# Fitting an antibody to a GNAT acetyltransferase

A phenylalanine sits near the end of a helix in the target, a GNAT family N-acetyltransferase from Mycobacteriales. It belongs to a hydrophobic patch in a site otherwise rich in acidic side chains and glycines.

Target sequence: MEAVEINAGAWYLRALRDDDRVTDRPALALAGVTDPDYVRACERGWDDETRFTWAVCEPTTGEMLAEIAIEPLGDEGEACLTGYAREGYDEPLAAARPVVRRFAEGALGYTIVG

Starting antibody Fv: VH: QVQLVQSGAEVKKPGASVKVSCKAFGYKSTSGYSHWVRQAPGQGLEWVGWIRLSKGHTRYAQKFQGRVTMTRDTSISTAYMELSRLRSDDTAVYYCARGGGRKSRNTMHYWGQGTMVTVSS VL: DIQMTQSPSSVSASVGDRVTIACQASQSVFFFLNWYQQRPGKAPQLLIYKASNLASGVPSRFSGSGSGTDFTLTINSLQPEDFATYYCQQAFEYPHTFGGGTKLEIK

Predicted starting complex, target first:
């Protein structure tokens, strides 16, 4: 499916990007994610509906502060939420969690476990 | 082919309860949701809620919260909707519906034939 | 709750005509929009899911378009069996609300 951009209070959630205008690679590197193919893997996850991930962004700069994902667990309609934040940015991740849960339940039809 | 067969029409008095059944044939029933949708005579469709068949979790539209209970018996591939404290404006056809598969949980591909519930004194 | 508004409430058309039915959401539902057909005295049937995907067995004369708040169902070359009521439904957040319906009558 096409990625869905959503708001979480003051924070803005978008698909991860690595293109000629916007790259999340520097922010990913700060969080220890250095695989050059990671963003492409996230894009395939949306396309195949196997993993749904967002960059949690500062709305004025567009800078990625955290990552949150919906991780489907087999065929039974269960999923979990996973995520991490850059040092000092636990608040954006915490704000994103209930919004992403509502999307997982309402739009995707998952039951969130854990 | 997938088929949903509902229990027969019911006539109830105000204040009573009704329990409608929906039996699935040709459908592996351990995943997905059984939705319930009603339609008053001459009116549109109204979502009542769903039950998750594998775990029995439920979600109800707020309008029905406290009056509706959905259950299932996976051993006979059957879902149930019970509506209590019936009023005349609960008169409607009640449909069960199920999604088409893993990527279609929130779509209603398969529908039962409907169960007419009439509430009158 | 997200309100779904359909227009027109009814339409009369001839066999072979092209008909369009509009659906508007009170807030963005992105592409999480379904269309159903209900023939008189029958249960609804899924036509379109996720705004533009034809359900299995649905004739190619049906198409869906739109995203966000504004959606359209189009029937090209109307057939006698298309005489029915059509409902949109948002499937973005609970409760998954329906539009009021559009009754298609054949002249």
């Amino acid at each position: 499916m096409e990625a869905v951009e959503i708001n979480a209070g003051a924070w803005y959630l978008r698909a991860l990007r690595d293109d000629d205008r916007v790259t999340d690679r520097p922010a990913l590197a700060l969080a220890g994610v250095t695989d050059p193919d990671y963003v492409r893997a996230c894009e395939r996850g949306w396309d195949d509906e196997t993993r749904f991930t967002w960059a949690v962004c500062e709305p004025t700069t567009g800078e990625m502060l955290a990552e949150i994902a919906i991780e489907p667990l087999g065929d039974e309609g269960e999923a979990c939420l996973t995520g991490y934040a850059r040092e000092g940015y636990d608040e954006p991740l915490a704000a994103a969690r209930p919004v992403v849960r509502r999307f997982a339940e309402g739009a995707l039809g998952y039951t969130i476990v854990g | 082919q997938v088929q949903l067969v509902q229990s027969g029409a019911e006539v109830k008095k105000p204040g009573a309860s009704v329990k409608v059944s929906c039996k699935a044939f040709g459908y592996k029933s351990t995943s997905g949701y059984s939705h319930w949708v009603r339609q008053a005579p001459g009116q549109g469709l109204e979502w009542v809620g769903w039950i998750r068949l594998s775990k029995g979790h439920t979600r109800y539209a707020q309008k029905f919260q406290g009056r509706v209970t959905m259950t299932r018996d996976t051993s006979i591939s059957t879902a149930y909707m019970e509506l209590s404290r019936l009023r005349s404006d609960d008169t409607a056809v009640y449909y069960c519906a199920r999604g088409g598969g893993r990527k279609s949980r929130n779509t209603m591909h398969y529908w039962g034939q409907g169960t007419m519930v009439t509430v009158s004194s | 709750d997200i309100q779904m508004t359909q227009s027109p409430s009814s339409v009369s058309a001839s066999v072979g005509d092209r008909v369009t039915i509009a659906c508007q959401a009170s807030q963005s539902v992105f592409f999480f929009l379904n269309w159903y057909q209900q023939r008189p005295g029958k249960a609804p049937q899924l036509l379109i899911y996720k705004a533009s995907n034809l359900a299995s067995g649905v004739p190619s004369r049906f198409s869906g378009s739109g995203s966000g708040t504004d959606f359209t169902l189009t029937i090209n070359s109307l057939q006698p069996e298309d005489f029915a009521t059509y409902y949109c439904q948002q499937a973005f957040e609970y409760p998954h609300t329906f539009g009021g319906g559009t009754k298609l009558e054949i002249k």

Nothing here is measured in a lab: the structures and all effects on binding are computed. Numbering is sequential along each chain, and residues without a VH or VL label belong to the target.

At the start, VL aromatic rings cover Phe103 and the target's N-terminus. VH Asn106 and VL His96 hydrogen-bond to backbone at the helix end, around Gly106 and Ala107, while basic side chains pair with nearby acids. Each step is compared with the parent sequence, the best design so far.

## Step 1: VH Arg52Asn/Lys55Arg

This CDR-H2 pair is predicted to boost binding greatly and is carried forward. VH Asn52 keeps the hydrogen bond to Thr111 but gives up the arginine's bonds to the Glu76 and Gly77 backbone. VH position 55 trades a Glu78 salt bridge for contact with Val113, and VH Arg102 gains a bond to the Asp48 backbone. These contacts do not readily explain so large a gain.

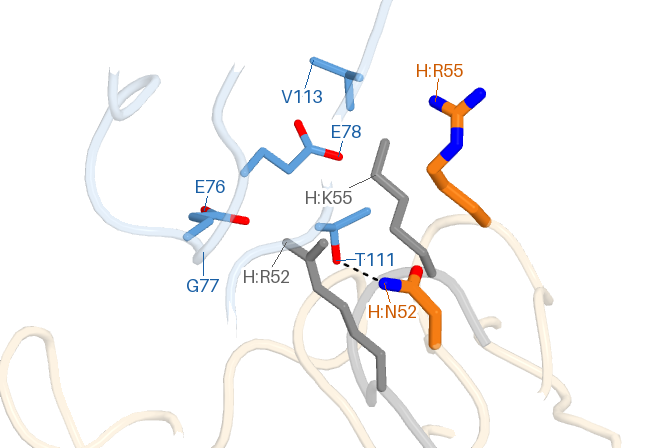
VH Arg52Asn/Lys55Arg near Glu78, Thr111 and Val113, with old side chains gray, new ones orange and target residues blue. These views use one predicted model apiece and draw its polar contacts as dashes; only those that persist from model to model count as bonds in the text.

## Step 2: VH Tyr33Ala and VL Phe92His/Tyr94Arg

These substitutions are predicted to be tolerated, with little net change, so the parent sequence stays. VH Ala33 loses the tyrosine's contacts with Gly109 and Tyr110. VL His92 leaves Phe103 but keeps its backbone bond to Ala107, and VL Arg94 swaps Gly106 packing for a bond to the Glu105 backbone. New CDR-H3 contacts around Glu49 may offset the lost aromatic packing.

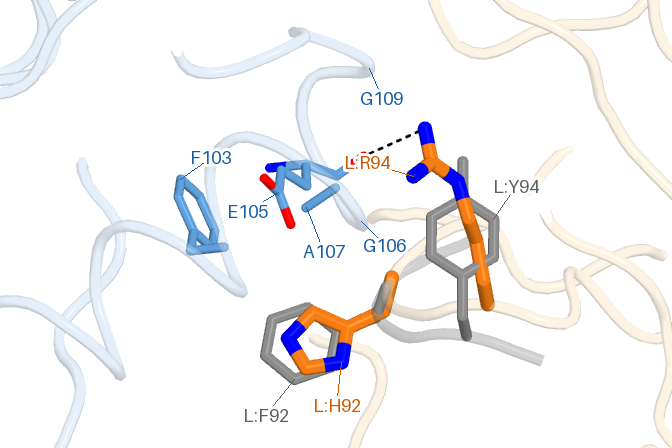
VL Phe92His/Tyr94Arg beside Phe103, Glu105, Gly106 and Ala107.

## Step 3: VH Arg102Ser/Lys103Arg

This pair is predicted to diminish binding sharply. VH Arg102 hydrogen-bonds to the backbone of Asp48 and Glu49, whereas serine makes no lasting contact. VH Arg103 adds a Glu49 salt bridge and hydrogen bonds to Glu49 and Tyr110, so the loss at VH position 102 is the likelier cause.

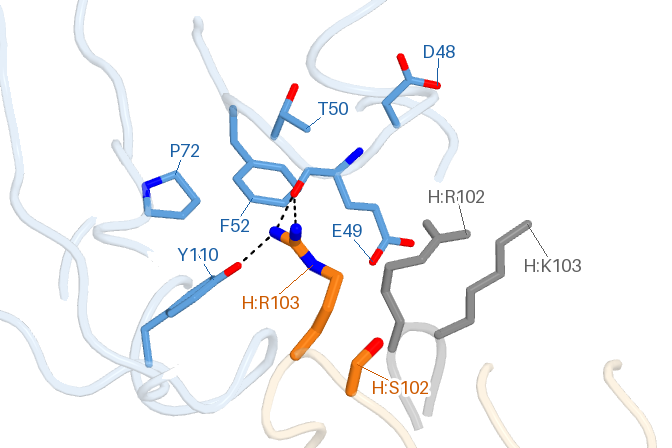
VH Arg102Ser/Lys103Arg near Asp48, Glu49 and Tyr110, with the old binder overlaid on the new pose.

## Step 4: VH Arg105Asn and VL Lys50Met

Removing these positive charges is predicted to be highly damaging. VH Arg105 bonds to the Asp75 backbone and lies against Gly77, Gly109 and Tyr110, while asparagine only grazes Ala107 and Leu108. VL Met50 touches Met1 but forfeits the Glu49 salt bridge. Neutral side chains probably suit this acidic surface less well.

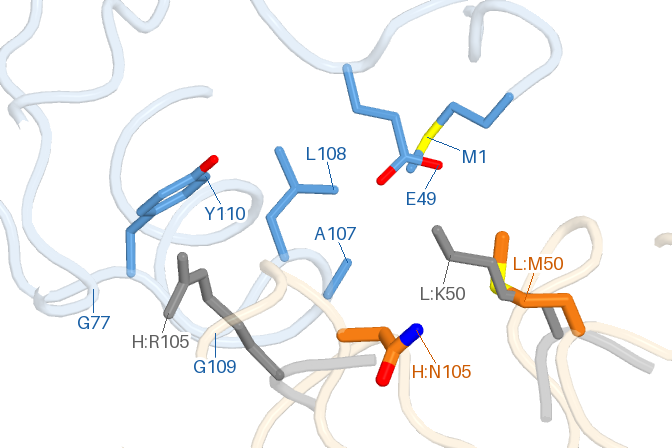
VH Arg105Asn and VL Lys50Met with Met1, Glu49, Gly77 and Tyr110.

## Step 5: VH Tyr33Leu and VL Phe32Arg

Together these are predicted to destabilize the complex severely, leaving no reliable binding pose. In the parent sequence, VL Phe32 nestles among Met1, Val4, Phe103 and Ala107. Since VH Tyr33 can be lost in step 2, a charge in this hydrophobic patch is the stronger suspect.

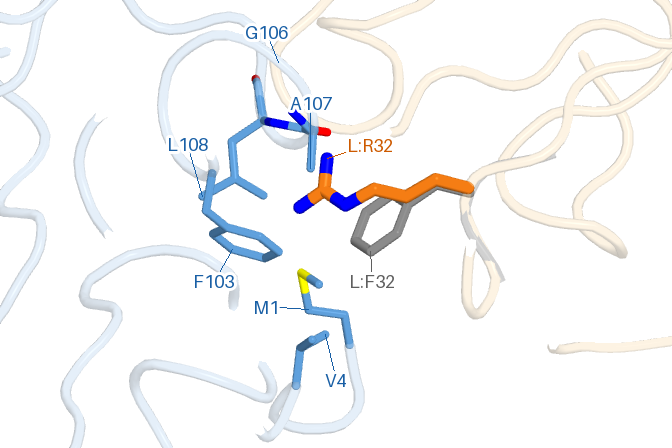
VL Phe32Arg overlaid on the parent pose, among Met1, Val4, Phe103 and Ala107.

## Step 6: VH Arg102Pro and VL His96Leu

Predicted binding falls steeply, and the antibody cannot be placed with confidence. Neither new side chain can form hydrogen bonds, as VH Arg102 does with the Asp48 and Glu49 backbone and VL His96 with that of Gly106. Proline may also distort CDR-H3.

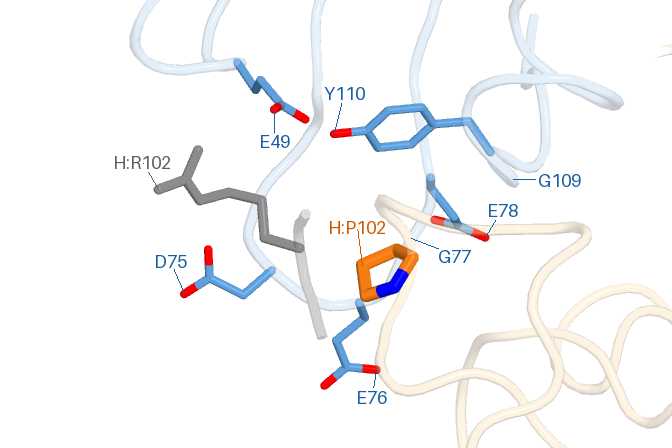
VH Arg102Pro overlaid on the parent pose, near Glu49 and Asp75.

## Step 7: VL Phe32Gly/Phe92Lys

Replacing both rings is predicted to be very damaging, and no dependable pose emerges. Both phenylalanines rest against Phe103 in the parent sequence. Glycine offers no side chain and lysine brings a charge, which probably leaves the hydrophobic patch poorly covered.

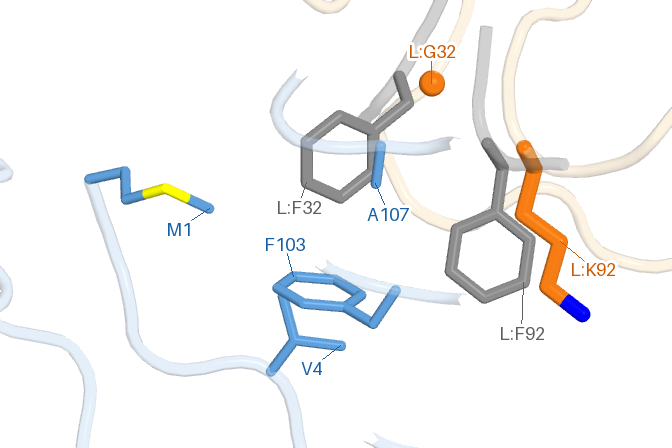
VL Phe32Gly/Phe92Lys overlaid on the parent pose, facing Met1, Val4, Phe103 and Ala107.

## Step 8: VH Arg102Met/Asn106Phe

These substitutions are predicted to diminish binding greatly, with the pose left uncertain. VH Asn106 fits against Ala107 and bonds to its backbone, a role for which phenylalanine is probably too bulky and nonpolar. Methionine likewise lacks the hydrogen-bond donors of VH Arg102.

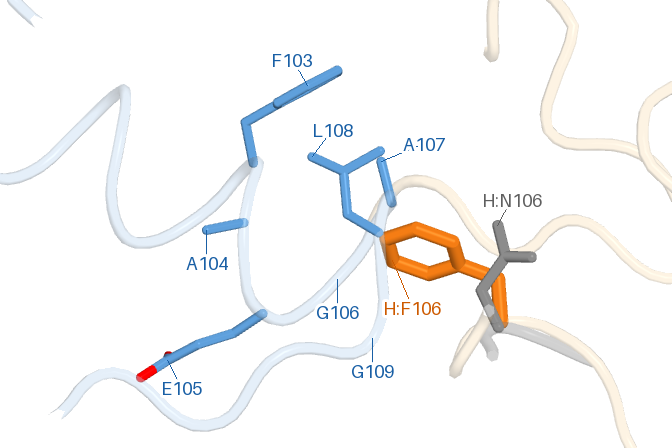
VH Asn106Phe overlaid on the parent pose, beside Gly106 and Ala107.

## Step 9: VH Lys103Arg/Asn106Arg

The paired arginines are predicted to destabilize the complex strongly, and its geometry is unresolved. VH position 103 keeps its charge, which suits neighboring Glu49. More plausibly, arginine is too long for the spot against Ala107 that VH Asn106 occupies.

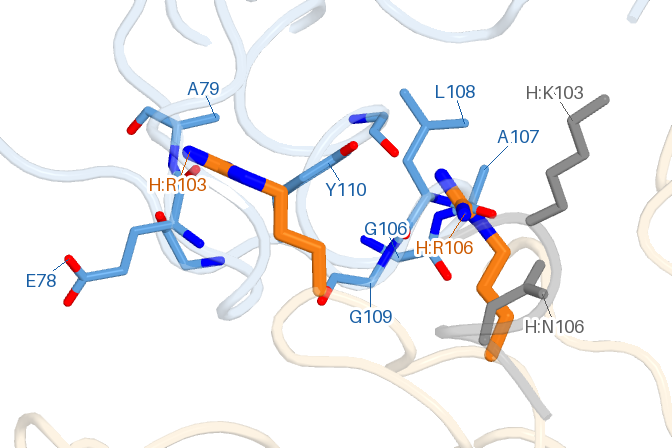
VH Lys103Arg/Asn106Arg overlaid on the parent pose, with Glu78, Ala107 and Tyr110.

## Step 10: VH Asn52Arg and VL Val29Ile/Phe30His

This set is predicted to diminish binding. The restored VH Arg52 contacts Glu76 and Gly77 instead of Thr111. VL His30 stays on Val4 and adds a bond to the Glu5 backbone, while VL position 29 remains out of steady contact. VH Arg102 and VH Arg105 lose backbone bonds to Asp48 and Asp75 respectively, which may outweigh that addition.

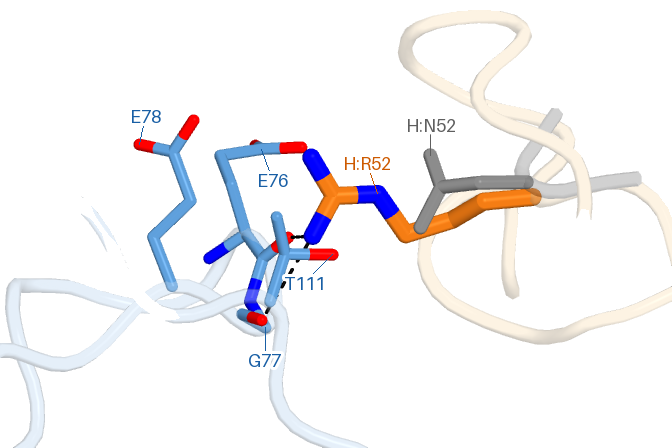
VH Asn52Arg near Glu76, Gly77 and Thr111, with the old binder overlaid on the new pose.

## Step 11: VH Tyr33Lys and VL His96Phe

The combination is predicted to be severely damaging. VH Lys33 bonds to the Gly109 backbone but lacks the tyrosine's packing. VL Phe96 merely brushes Gly106, where histidine makes a hydrogen bond, and CDR-H3 loses bonds to Asp48, Asp75 and Ala107. As in step 6, a nonpolar VL position 96 may be to blame.

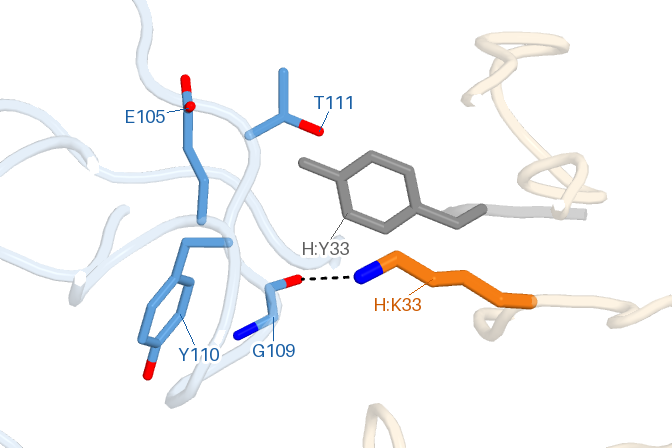
VH Tyr33Lys beside Gly109, Tyr110 and Thr111.

## Step 12: VH Asn106Tyr and VL Phe32Ile

A large loss of binding is predicted, without a trustworthy pose. Tyrosine may crowd Ala107 where VH Asn106 fits closely. Isoleucine is hydrophobic but may not span Met1, Val4 and Phe103 as the VL Phe32 ring does. The two effects cannot be separated.

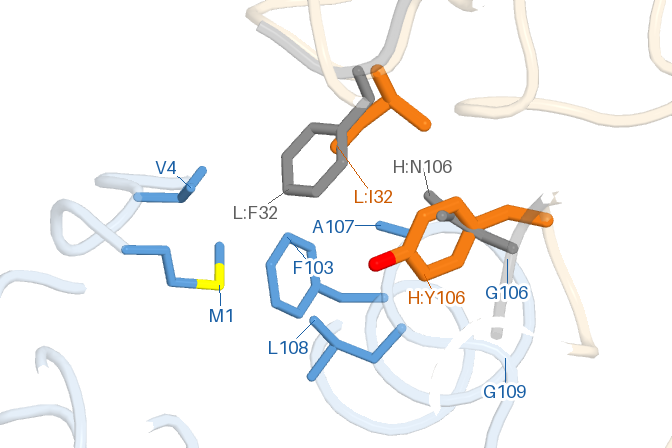
VH Asn106Tyr and VL Phe32Ile overlaid on the parent pose, near Val4, Phe103 and Ala107.

## Step 13: VH Lys103Arg and VL Phe30Tyr/Ala91Ser

These substitutions are predicted to be advantageous and join the parent sequence. Where lysine simply lies against Glu49, VH Arg103 also touches Asp48 and bonds to the Asp47 and Asp48 backbone. VL Tyr30 keeps Val4, adding Ile6 and a bond to the Glu5 backbone. VL Ser91, like alanine, only skims Gly106 and Ala107. The gain probably comes from adding hydrogen bonds while preserving charge and aromatic packing.

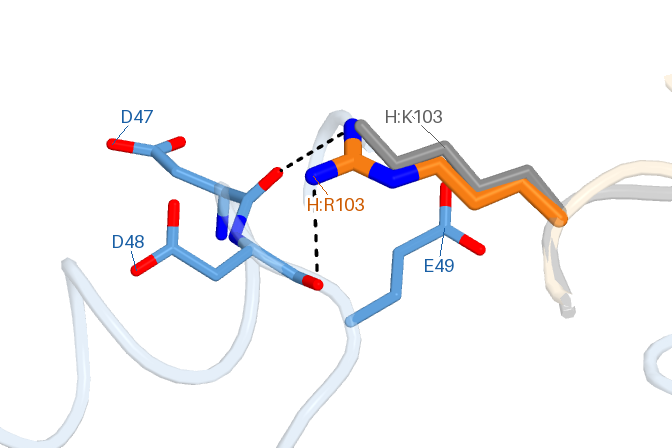
VH Lys103Arg with Asp47, Asp48 and Glu49.

## Step 14: VH Ser31Arg/Arg103Gly/Asn106His

This trio is predicted to destabilize the complex greatly, and no convincing pose results. VH Ser31 has little contact with Glu76 to lose. Glycine, however, removes the VH Arg103 side chain that holds Asp47 and Asp48, and histidine may not reproduce the bonds from VH Asn106 to Gly106 and Ala107.

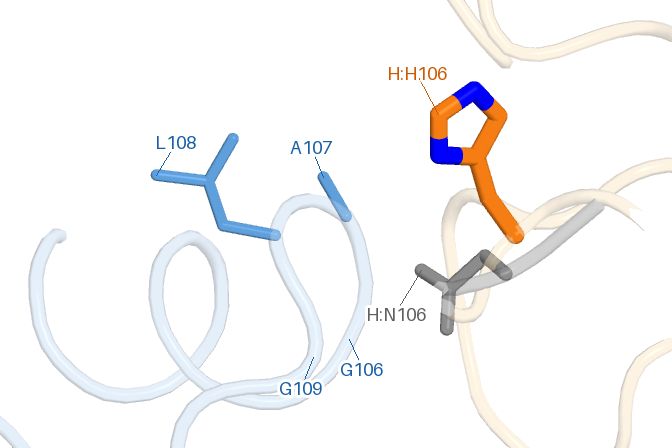
VH Asn106His overlaid on the parent pose, beside Gly106, Ala107 and Leu108.

## The resulting design

The best predicted design comes from step 13 and far outranks the start, carrying VH Arg52Asn/Lys55Arg/Lys103Arg and VL Phe30Tyr/Ala91Ser.

Final sequence: VH: QVQLVQSGAEVKKPGASVKVSCKAFGYKSTSGYSHWVRQAPGQGLEWVGWINLSRGHTRYAQKFQGRVTMTRDTSISTAYMELSRLRSDDTAVYYCARGGGRRSRNTMHYWGQGTMVTVSS VL: DIQMTQSPSSVSASVGDRVTIACQASQSVYFFLNWYQQRPGKAPQLLIYKASNLASGVPSRFSGSGSGTDFTLTINSLQPEDFATYYCQQSFEYPHTFGGGTKLEIK

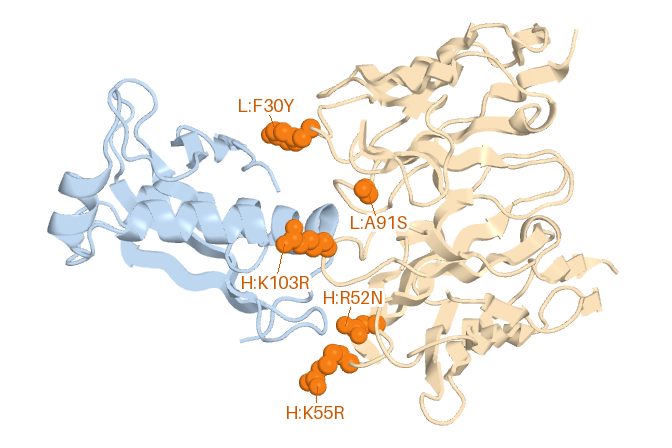
The final complex, with the target pale blue, the binder pale orange and substituted side chains as orange spheres.

## What this target wants

At the helix end, the predictions favor compact hydrogen-bond donors for the Gly106 and Ala107 backbone: VH Asn106 and VL His96. Over Phe103 and the N-terminus they favor aromatic rings, especially VL Phe32, with tyrosine at VL position 30.

Around the acidic stretches, long basic side chains do best. Arginines at VH positions 102, 103 and 105 bond to target backbone, while VL Lys50 pairs with Glu49. In CDR-H2, the favored VH Asn52 and VH Arg55 end up engaging Glu76 and Glu78.

The predictions argue against enlarging VH Asn106, making VL position 96 nonpolar, removing the VL Phe32 ring or neutralizing the CDR-H3 arginines. Every step combines substitutions, so each preference remains an inference.